Minibinder design against a Marchantia polymorpha CTLH domain-containing protein

The starting design was a 77-residue helical minibinder. Its long first helix lay along a largely hydrophobic surface of a CTLH domain-containing protein from Marchantia polymorpha, while its later helices and loops gathered around a neighbouring stretch of target helix. All structures and binding effects here were computed, not measured.

Target: MSRTIPWKLKMVTREDWEQKLAAADVRKEDMNKLIMDFFLTQGYIGAAKQFQIESGTEPNMSFEDVRKRMEIRNAVWRGDVEEGIMKANELNPDILDSNPQLSFDLQQQHVIELIRESRVMEALECAQENLAPYCIEPDDTFFRELERTVVLLAFKDPASCPVGELMDIKKREQAAMEIDHAILMSQGHERDPKLHFLLKLLVWAQTKLGEKASYPRIDHISKALYEHEDCSRR

Starting design: SDEIQEDAKRAIKIMKIFVPDLLAFLKIIAEFFDDEDKKKLISGIRKALSWDDEDYEELLEEFDEDDFDIDFDDDDE

Backbone model:
């Protein structure tokens, strides 16, 4: 059953929309909680602490828990994957023990970092000790990824081989985000900020109303949010 | 570092601008919806603003990932 939406949207002027926007009742406490949740989920500890001082908003996560999580994520992000694995196990062994795909992905990245450092014998030992055990069951996915990783060992210039994309720096970033999400979930938190869901909801709503609506679009709010993620990477 | 503190203050300023607009847009845009879509949108707003984790988890179960046409995994690139 399709309703005729275009007549309602065509009748809304920009001035009418702005007037409705100004009249909307938005609770300051709800806004502040969404901002705090975003900063802590994304790891912007400095912004979260400053925001607590300015607004009095209580954090929904321990700053110490966020700091430890960011240490692990940043270790993997910079290529110190062995350190990241060690710290994750010190924090909570169940993070890796209950996530075989994550454990495999981190150990694969560890092998790749050893290859990047020209530590070929250690990389081979790591693959045999830490990747091969996942291939005991007939699981084509793990076995195929182990095979691809081993191909890197056969080449003098791993980045130029047929599977050289495994050497791409973006693989570090993907692994870092995987461990970050797993730590959040182990602490009883969702992996994405509540603001992220609200942004998805806005995009869904704008799609349902169609492209012919006369209202200001918030096409850049997700872009602005991602620009401020970089504060924690420095 | 002065750079890190400046980035934090800029992030706070931007969030203070965009979050109220996002919430206001969601509340107003619901007025143009009818029937099931309006209920879905209003329920989504109310549960996402709830600070009881049980309500938020219930909200995530109400929305299939396929209900969103845009995958946020592509927003970075």

Each trial changed binder residues in the parent, the best design up to that point, and was compared with it. The contact partners named are always target residues.

Trial 1. Leu22→Ala, Asp53→Asn and Tyr56→Leu were made together. Leu22 in helix 1 had packed against target Leu198, Leu202 and Ile221; in helix 3, Asp53 had grazed Gly188 and Lys194, and Tyr56 had rested on Glu190 and Lys194. The set was predicted to be strongly deleterious, with no reliable pose. Alanine may have left a hydrophobic pocket underfilled, though no change was isolated.

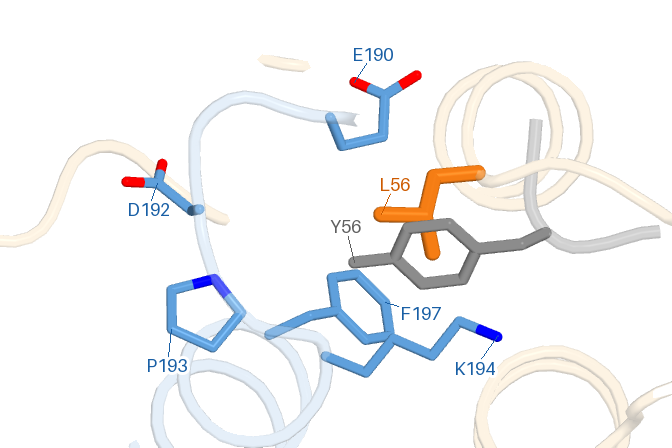
Tyr56→Leu, superposed on the parent's pose, with the old side chain gray, the new one orange and target Glu190, Lys194 and Phe197 blue. Only one of the repeated predictions is pictured each time, with dashes for its possible hydrogen bonds; a bond that most other predictions lack is treated as absent in the text.

Trial 2. Ala8→Leu altered a helix 1 contact with target Ala47. In helix 3, Glu57→Pro removed a like charge near Glu190, and Leu60→Ile reshaped a contact with Phe197. The predicted effect was deleterious, and the binder's placement became uncertain. Proline may have disrupted its helix, or leucine crowded a tight spot.

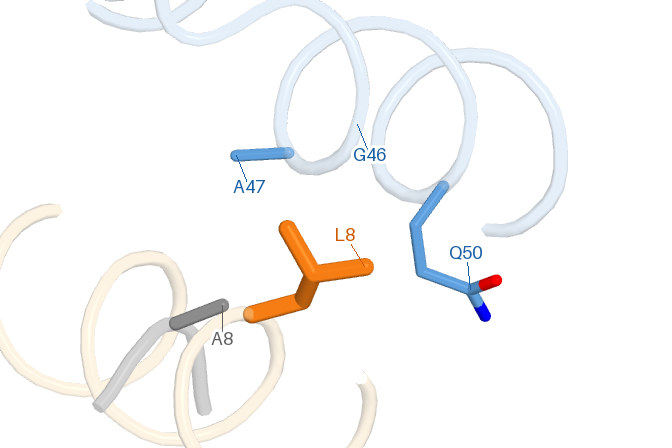
Ala8→Leu beside target Gly46, Ala47 and Gln50.

Trial 3. Val19→Arg came with the loop changes Asp34→Tyr and Phe63→Trp. Val19 had sat against target Met31, Ile35 and Leu195, Phe63 against Phe197 and Leu201, and Asp34 had no steady partner. This combination was predicted to be strongly deleterious and could not be placed confidently. A charge among Val19's nonpolar neighbours was one plausible cause.

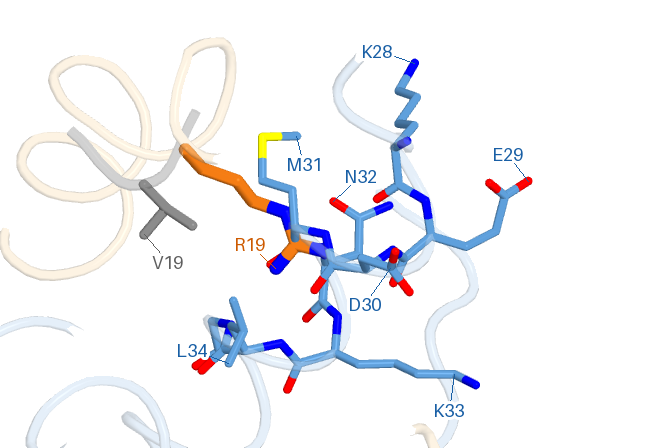
Val19→Arg, superposed on the parent's pose, near target Met31, Leu34 and Ile35.

Trial 4. The changes were Lys16→His, Lys40→Tyr and Asp76→Trp. Lys16 had lain on target Phe51 and formed a salt bridge with Glu54, Lys40 in helix 2 had touched Trp204, and Asp76 in the tail had brushed Tyr226. Together they were predicted to be deleterious, leaving no dependable pose. Shorter, mostly neutral histidine would replace the salt bridge poorly, which may have contributed.

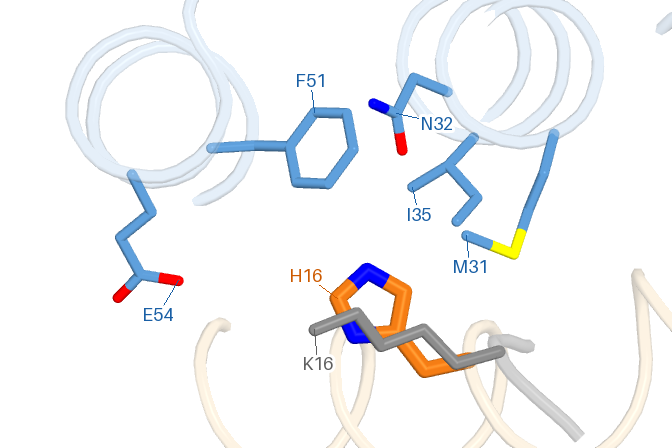
Lys16→His near target Phe51 and Glu54.

Trial 5. Met15→Val replaced a helix 1 side chain nestled against target Ile35, Phe38 and Phe39. Alone, it was predicted to be strongly deleterious, and no trustworthy pose emerged. Short, branched valine probably lacked methionine's reach into this patch, and it also suits helices less well.

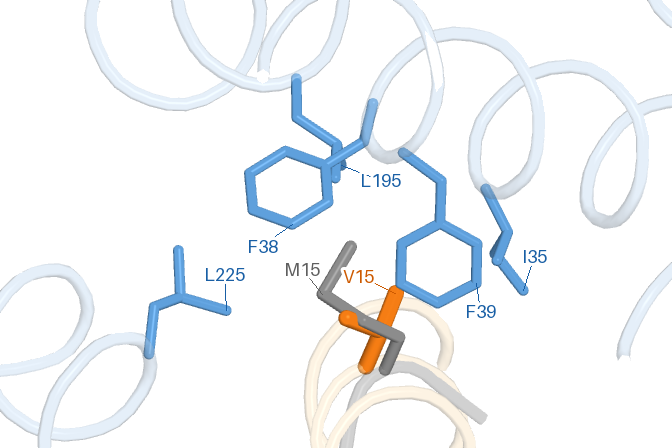
Met15→Val among target Ile35, Phe38 and Phe39.

Trial 6. Arg10→Pro and Ile14→Leu in helix 1 accompanied Ala48→Lys in helix 2. Arg10 had lacked a steady contact, Ile14 had touched target His228, and Ala48 had faced Phe197 and Leu198. The prediction was deleterious, with the pose unresolved. Proline could have kinked helix 1, or the new lysine been repelled by target Lys194.

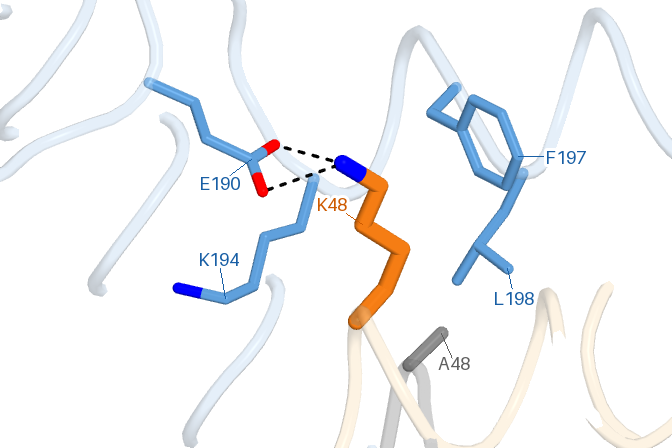
Ala48→Lys near target Lys194, Phe197 and Leu198.

Trial 7. Ile12→Phe enlarged a helix 1 residue that had packed against target Phe39, Gln50 and Phe51. The change was predicted to be strongly deleterious, and the model found no convincing pose. The rigid ring was probably too bulky for the site.

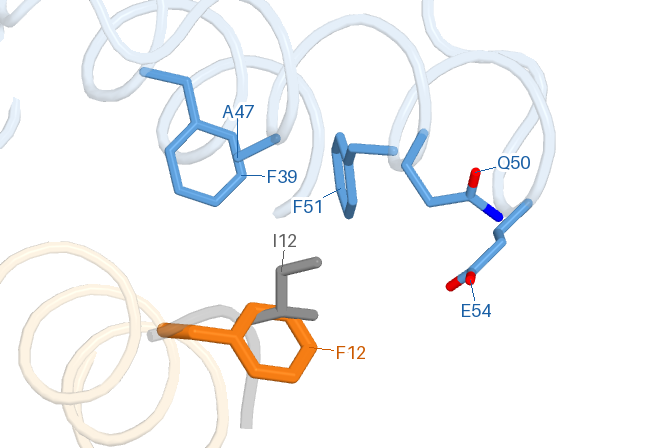
Ile12→Phe beside target Phe39, Gln50 and Phe51.

Trial 8. Ile12→Gly removed that same side chain from target Phe39, Gln50 and Phe51. A strongly deleterious effect was predicted, again without a reliable pose. Glycine likely left a cavity and loosened the helix. With trial 7, this suggested a site that needed a closely matched shape.

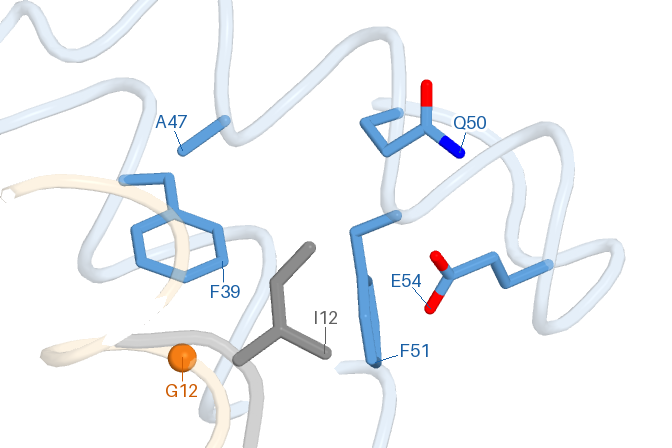
Ile12→Gly with target Phe39, Gln50 and Phe51.

Trial 9. Val19→Gln, Ala24→Val and Leu41→Arg were combined. Val19 had contacted target Met31, Ile35 and Leu195, Ala24 had touched Leu21, and Leu41 in helix 2 had covered Leu201, Trp204 and Ala205. They were predicted to be strongly deleterious, and the binder had no clear position. Polar groups at these hydrophobic sites may have been costly to bury, as suspected in trial 3.

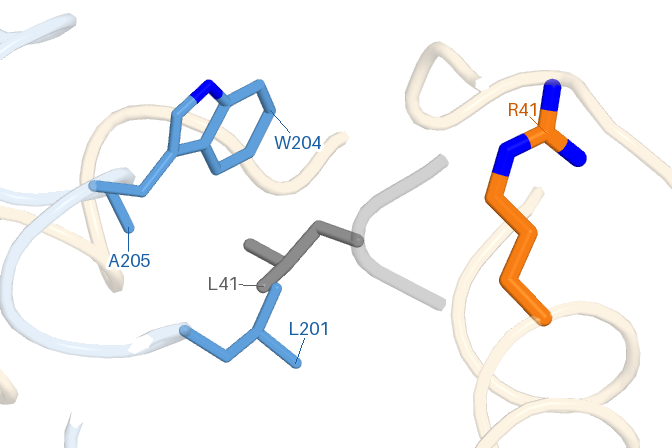
Leu41→Arg, superposed on the parent's pose, by target Leu201, Trp204 and Ala205.

Trial 10. Ile29→Thr altered a residue late in helix 1 that had touched target Ala205, Gln206 and Leu209. It was predicted to be beneficial, and the variant became the parent. Thr29 kept only the Ala205 contact. A smaller side chain may have let the helix settle better, but the contacts alone did not explain the gain.

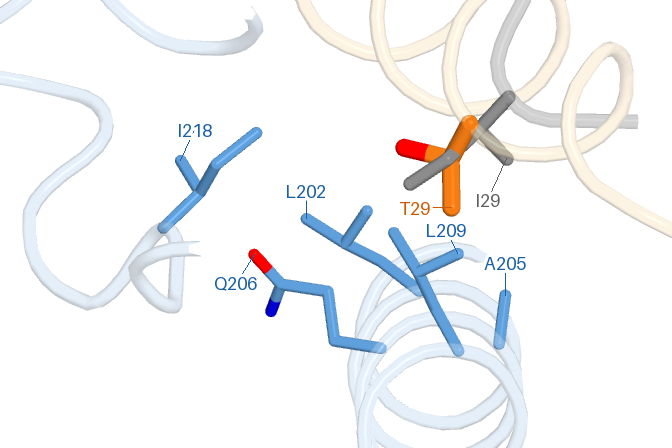
Ile29→Thr, with the earlier binder superposed on the new pose, near target Ala205, Gln206 and Leu209.

Trial 11. Ile12→Thr was joined by Leu23→Ile and Glu77→Met. Ile12 had packed against target Phe39, Gln50 and Phe51, Leu23 now lay against Val26 and Leu34, and terminal Glu77 had no lasting contact. The trio was predicted to be strongly deleterious, yielding no confident placement. Given trials 7 and 8, smaller, more polar threonine was a likely contributor.

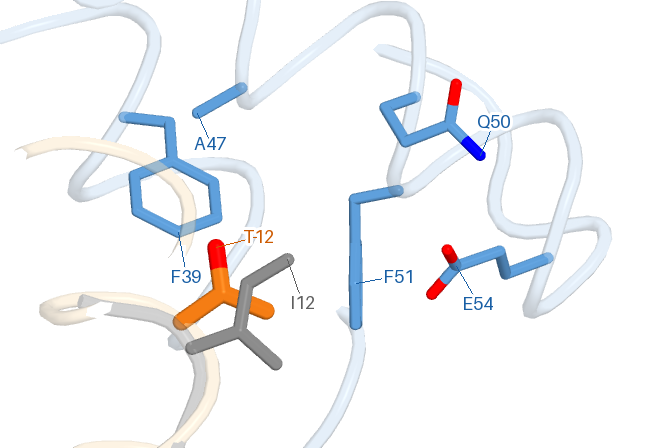
Ile12→Thr near target Phe39, Gln50 and Phe51.

Trial 12. This trial made Asp21→Phe, Leu23→Arg and Leu49→Pro. Asp21 had no steady partner, Leu23 had touched target Val26 and Leu34, and Leu49 had also met Leu34. The predicted result was strongly deleterious, with no settled pose. Arginine at a nonpolar site and proline in helix 2 were both plausible causes.

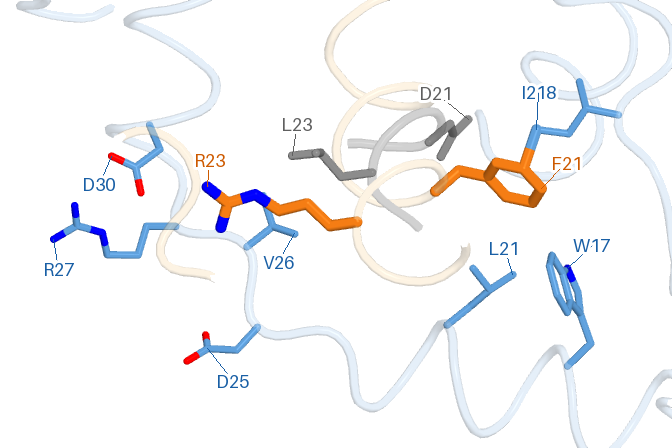
Leu23→Arg and Asp21→Phe near target Trp17, Leu21 and Val26.

Trial 13. Asp2→Glu, Ala48→Leu and Leu60→Lys were introduced. Asp2 had made no steady contact, Ala48 had touched target Phe197 and Leu198, and Leu60 had touched Phe197. The set was predicted to be beneficial and was carried forward. Glu2 stayed free, Leu48 packed against Lys194 and Leu198, and Lys60 kept Phe197 while forming a salt bridge with Glu190. Elsewhere, binder Leu23 reached Leu198 and Tyr56 reached Phe197, while binder Lys9 lost Gln50 and Asp37 lost a salt bridge with Lys212. Fuller packing and the new charge pair could each have helped.

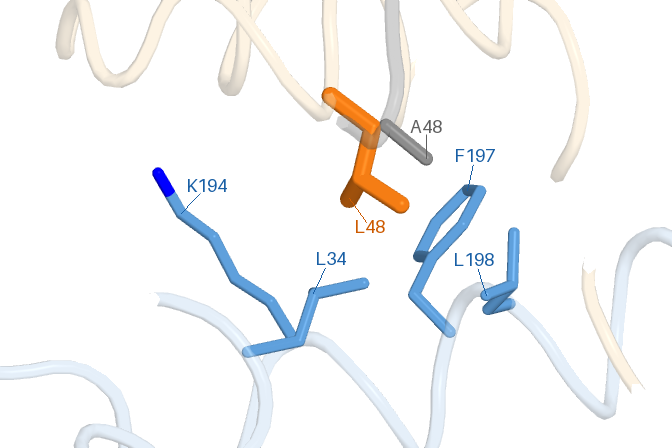
Ala48→Leu among target Lys194, Phe197 and Leu198.

Trial 14. Leu23→Arg was combined with Phe32→Tyr and Phe72→Leu. Leu23 had by now contacted target Val26, Met31, Leu34 and Leu198, Phe32 had touched Leu209, and Phe72 no longer had a steady partner. These changes were predicted to be strongly deleterious, and the pose was uncertain. Arg23, shared with trial 12, was the likeliest cause, since it put a charge among hydrophobic residues.

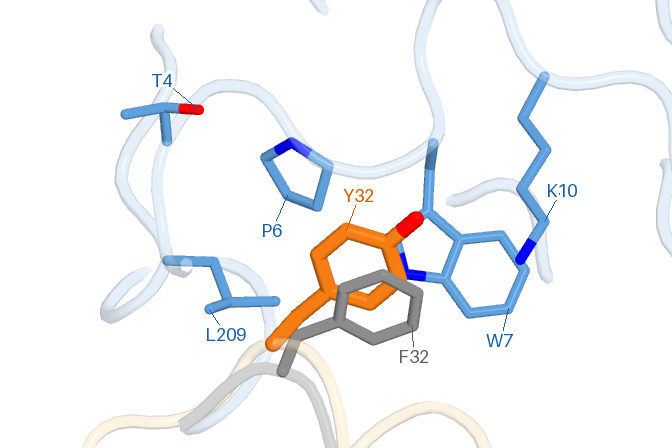
Phe32→Tyr, superposed on the parent's pose, near target Trp7, Lys10 and Leu209.

Trial 15. Phe25→Arg replaced a helix 1 ring that had lain against target Trp17, Leu202 and Ile221. The change was predicted to be beneficial and passed into the parent. Arg25 packed against Leu202 and Pro216, and binder Arg10, Leu48 and Phe72 picked up His228, Phe197 and Val203, respectively. Arginine's carbon chain may have supplied packing while its charge stayed exposed, though the contacts left the advantage unclear.

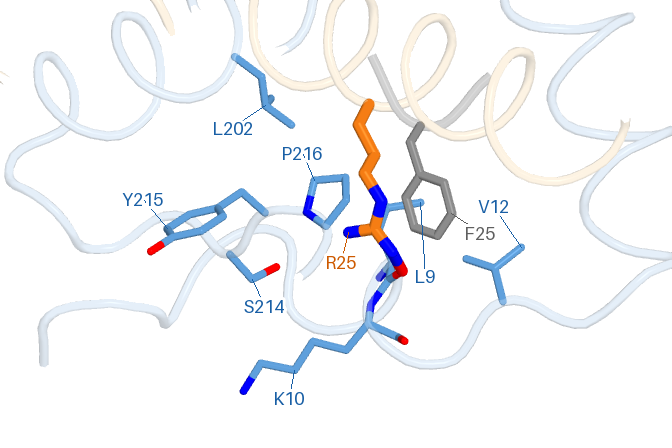
Phe25→Arg near target Leu202, Tyr215 and Pro216.

Trial 16. Ala11→Lys, Leu23→Tyr and Phe32→Tyr all fell in helix 1. Ala11 had touched target Phe39, Leu23 had met Val26, Leu34 and Leu198, and Phe32 had touched Leu209. A beneficial effect was predicted, and all were kept. Lys11 spanned Phe39, Tyr44 and Ala47, while Tyr23 packed against Val26, Met31 and Leu198. Tyr32 contacted Val12, Trp17 and Leu209 and hydrogen-bonded to Lys20. Binder Leu41 gained Leu201, whereas Arg10 lost His228, Leu48 lost Phe197 and Phe72 lost Lys200. Broader coverage probably helped, though no change could be credited alone. Tyr32's presence here suggested that it was not the main problem in trial 14.

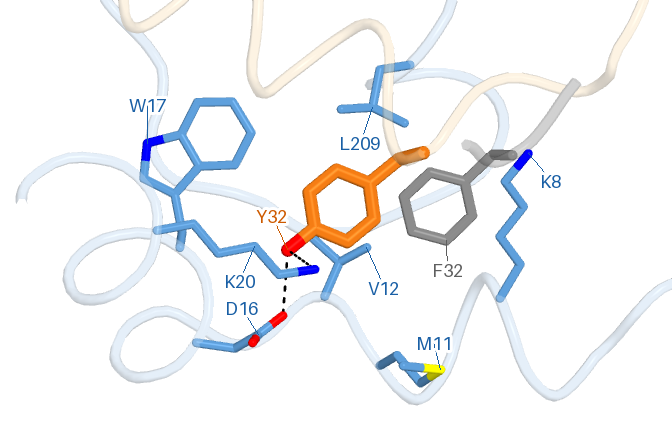
Phe32→Tyr with target Val12, Trp17, Lys20 and Leu209.

Trial 17. The changes were Tyr23→Ile, Ala24→Ser and Trp51→Ala. Tyr23 had packed against target Val26, Met31 and Leu198, Ala24 had grazed Leu21, Ala24 and Val26 of the target, and Trp51, in a loop, had covered Lys33, Leu34, Asp37 and Lys194. They were predicted to be strongly deleterious and were not kept. The pose shifted: Ile23 retained tyrosine's partners and added Leu21, Ser24 met Trp17, and Ala51 only brushed Lys194. Other helix 1 contacts were reshuffled, with binder Met15 losing Leu225 and Val19 losing Leu34. Removing tryptophan's broad ring was the likeliest cause, although it was not tested alone.

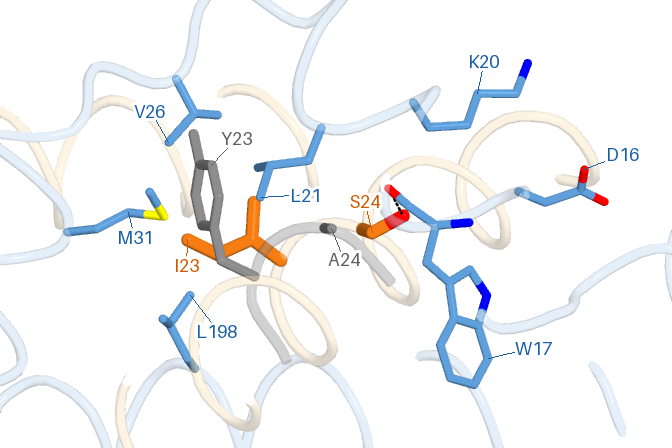
Tyr23→Ile and Ala24→Ser near target Trp17, Leu21, Val26 and Met31.

The best design came from trial 16 and carried Asp2→Glu, Ala11→Lys, Leu23→Tyr, Phe25→Arg, Ile29→Thr, Phe32→Tyr, Ala48→Leu and Leu60→Lys. Together these were predicted to be strongly beneficial relative to the start, and the interface was modelled with confidence.

Final design: SEEIQEDAKRKIKIMKIFVPDLYARLKITAEYFDDEDKKKLISGIRKLLSWDDEDYEELKEEFDEDDFDIDFDDDDE

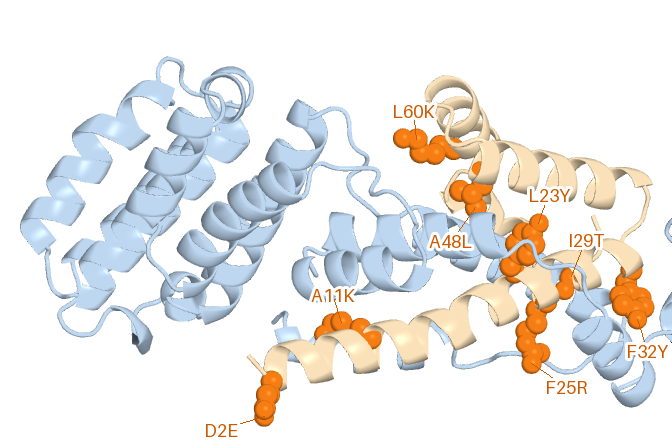
The final complex, with the target pale blue, the binder pale orange and side chains that differ from the start as orange spheres.

The predictions favored a closely fitted hydrophobic face on binder helix 1. The clearest needs were isoleucine at 12, against target Phe39 and Phe51, and long, flexible methionine at 15, against target Ile35, Phe38 and Phe39. Contacts and combined trials also supported nonpolar side chains at binder positions 19, 22, 41 and 48, a large uncharged one at 23, and tryptophan at 51. Around this core, single changes favored arginine at 25 and small threonine at 29. Combined changes supported lysine at 11, tyrosine at 32 near target Lys20, and lysine at 60 opposite target Glu190. The predictions argued against resizing binder residue 12 or shortening 15 and, less directly, against polar groups at 19 or 41, arginine at 23, trimming Leu22 or Trp51, and proline within the helices.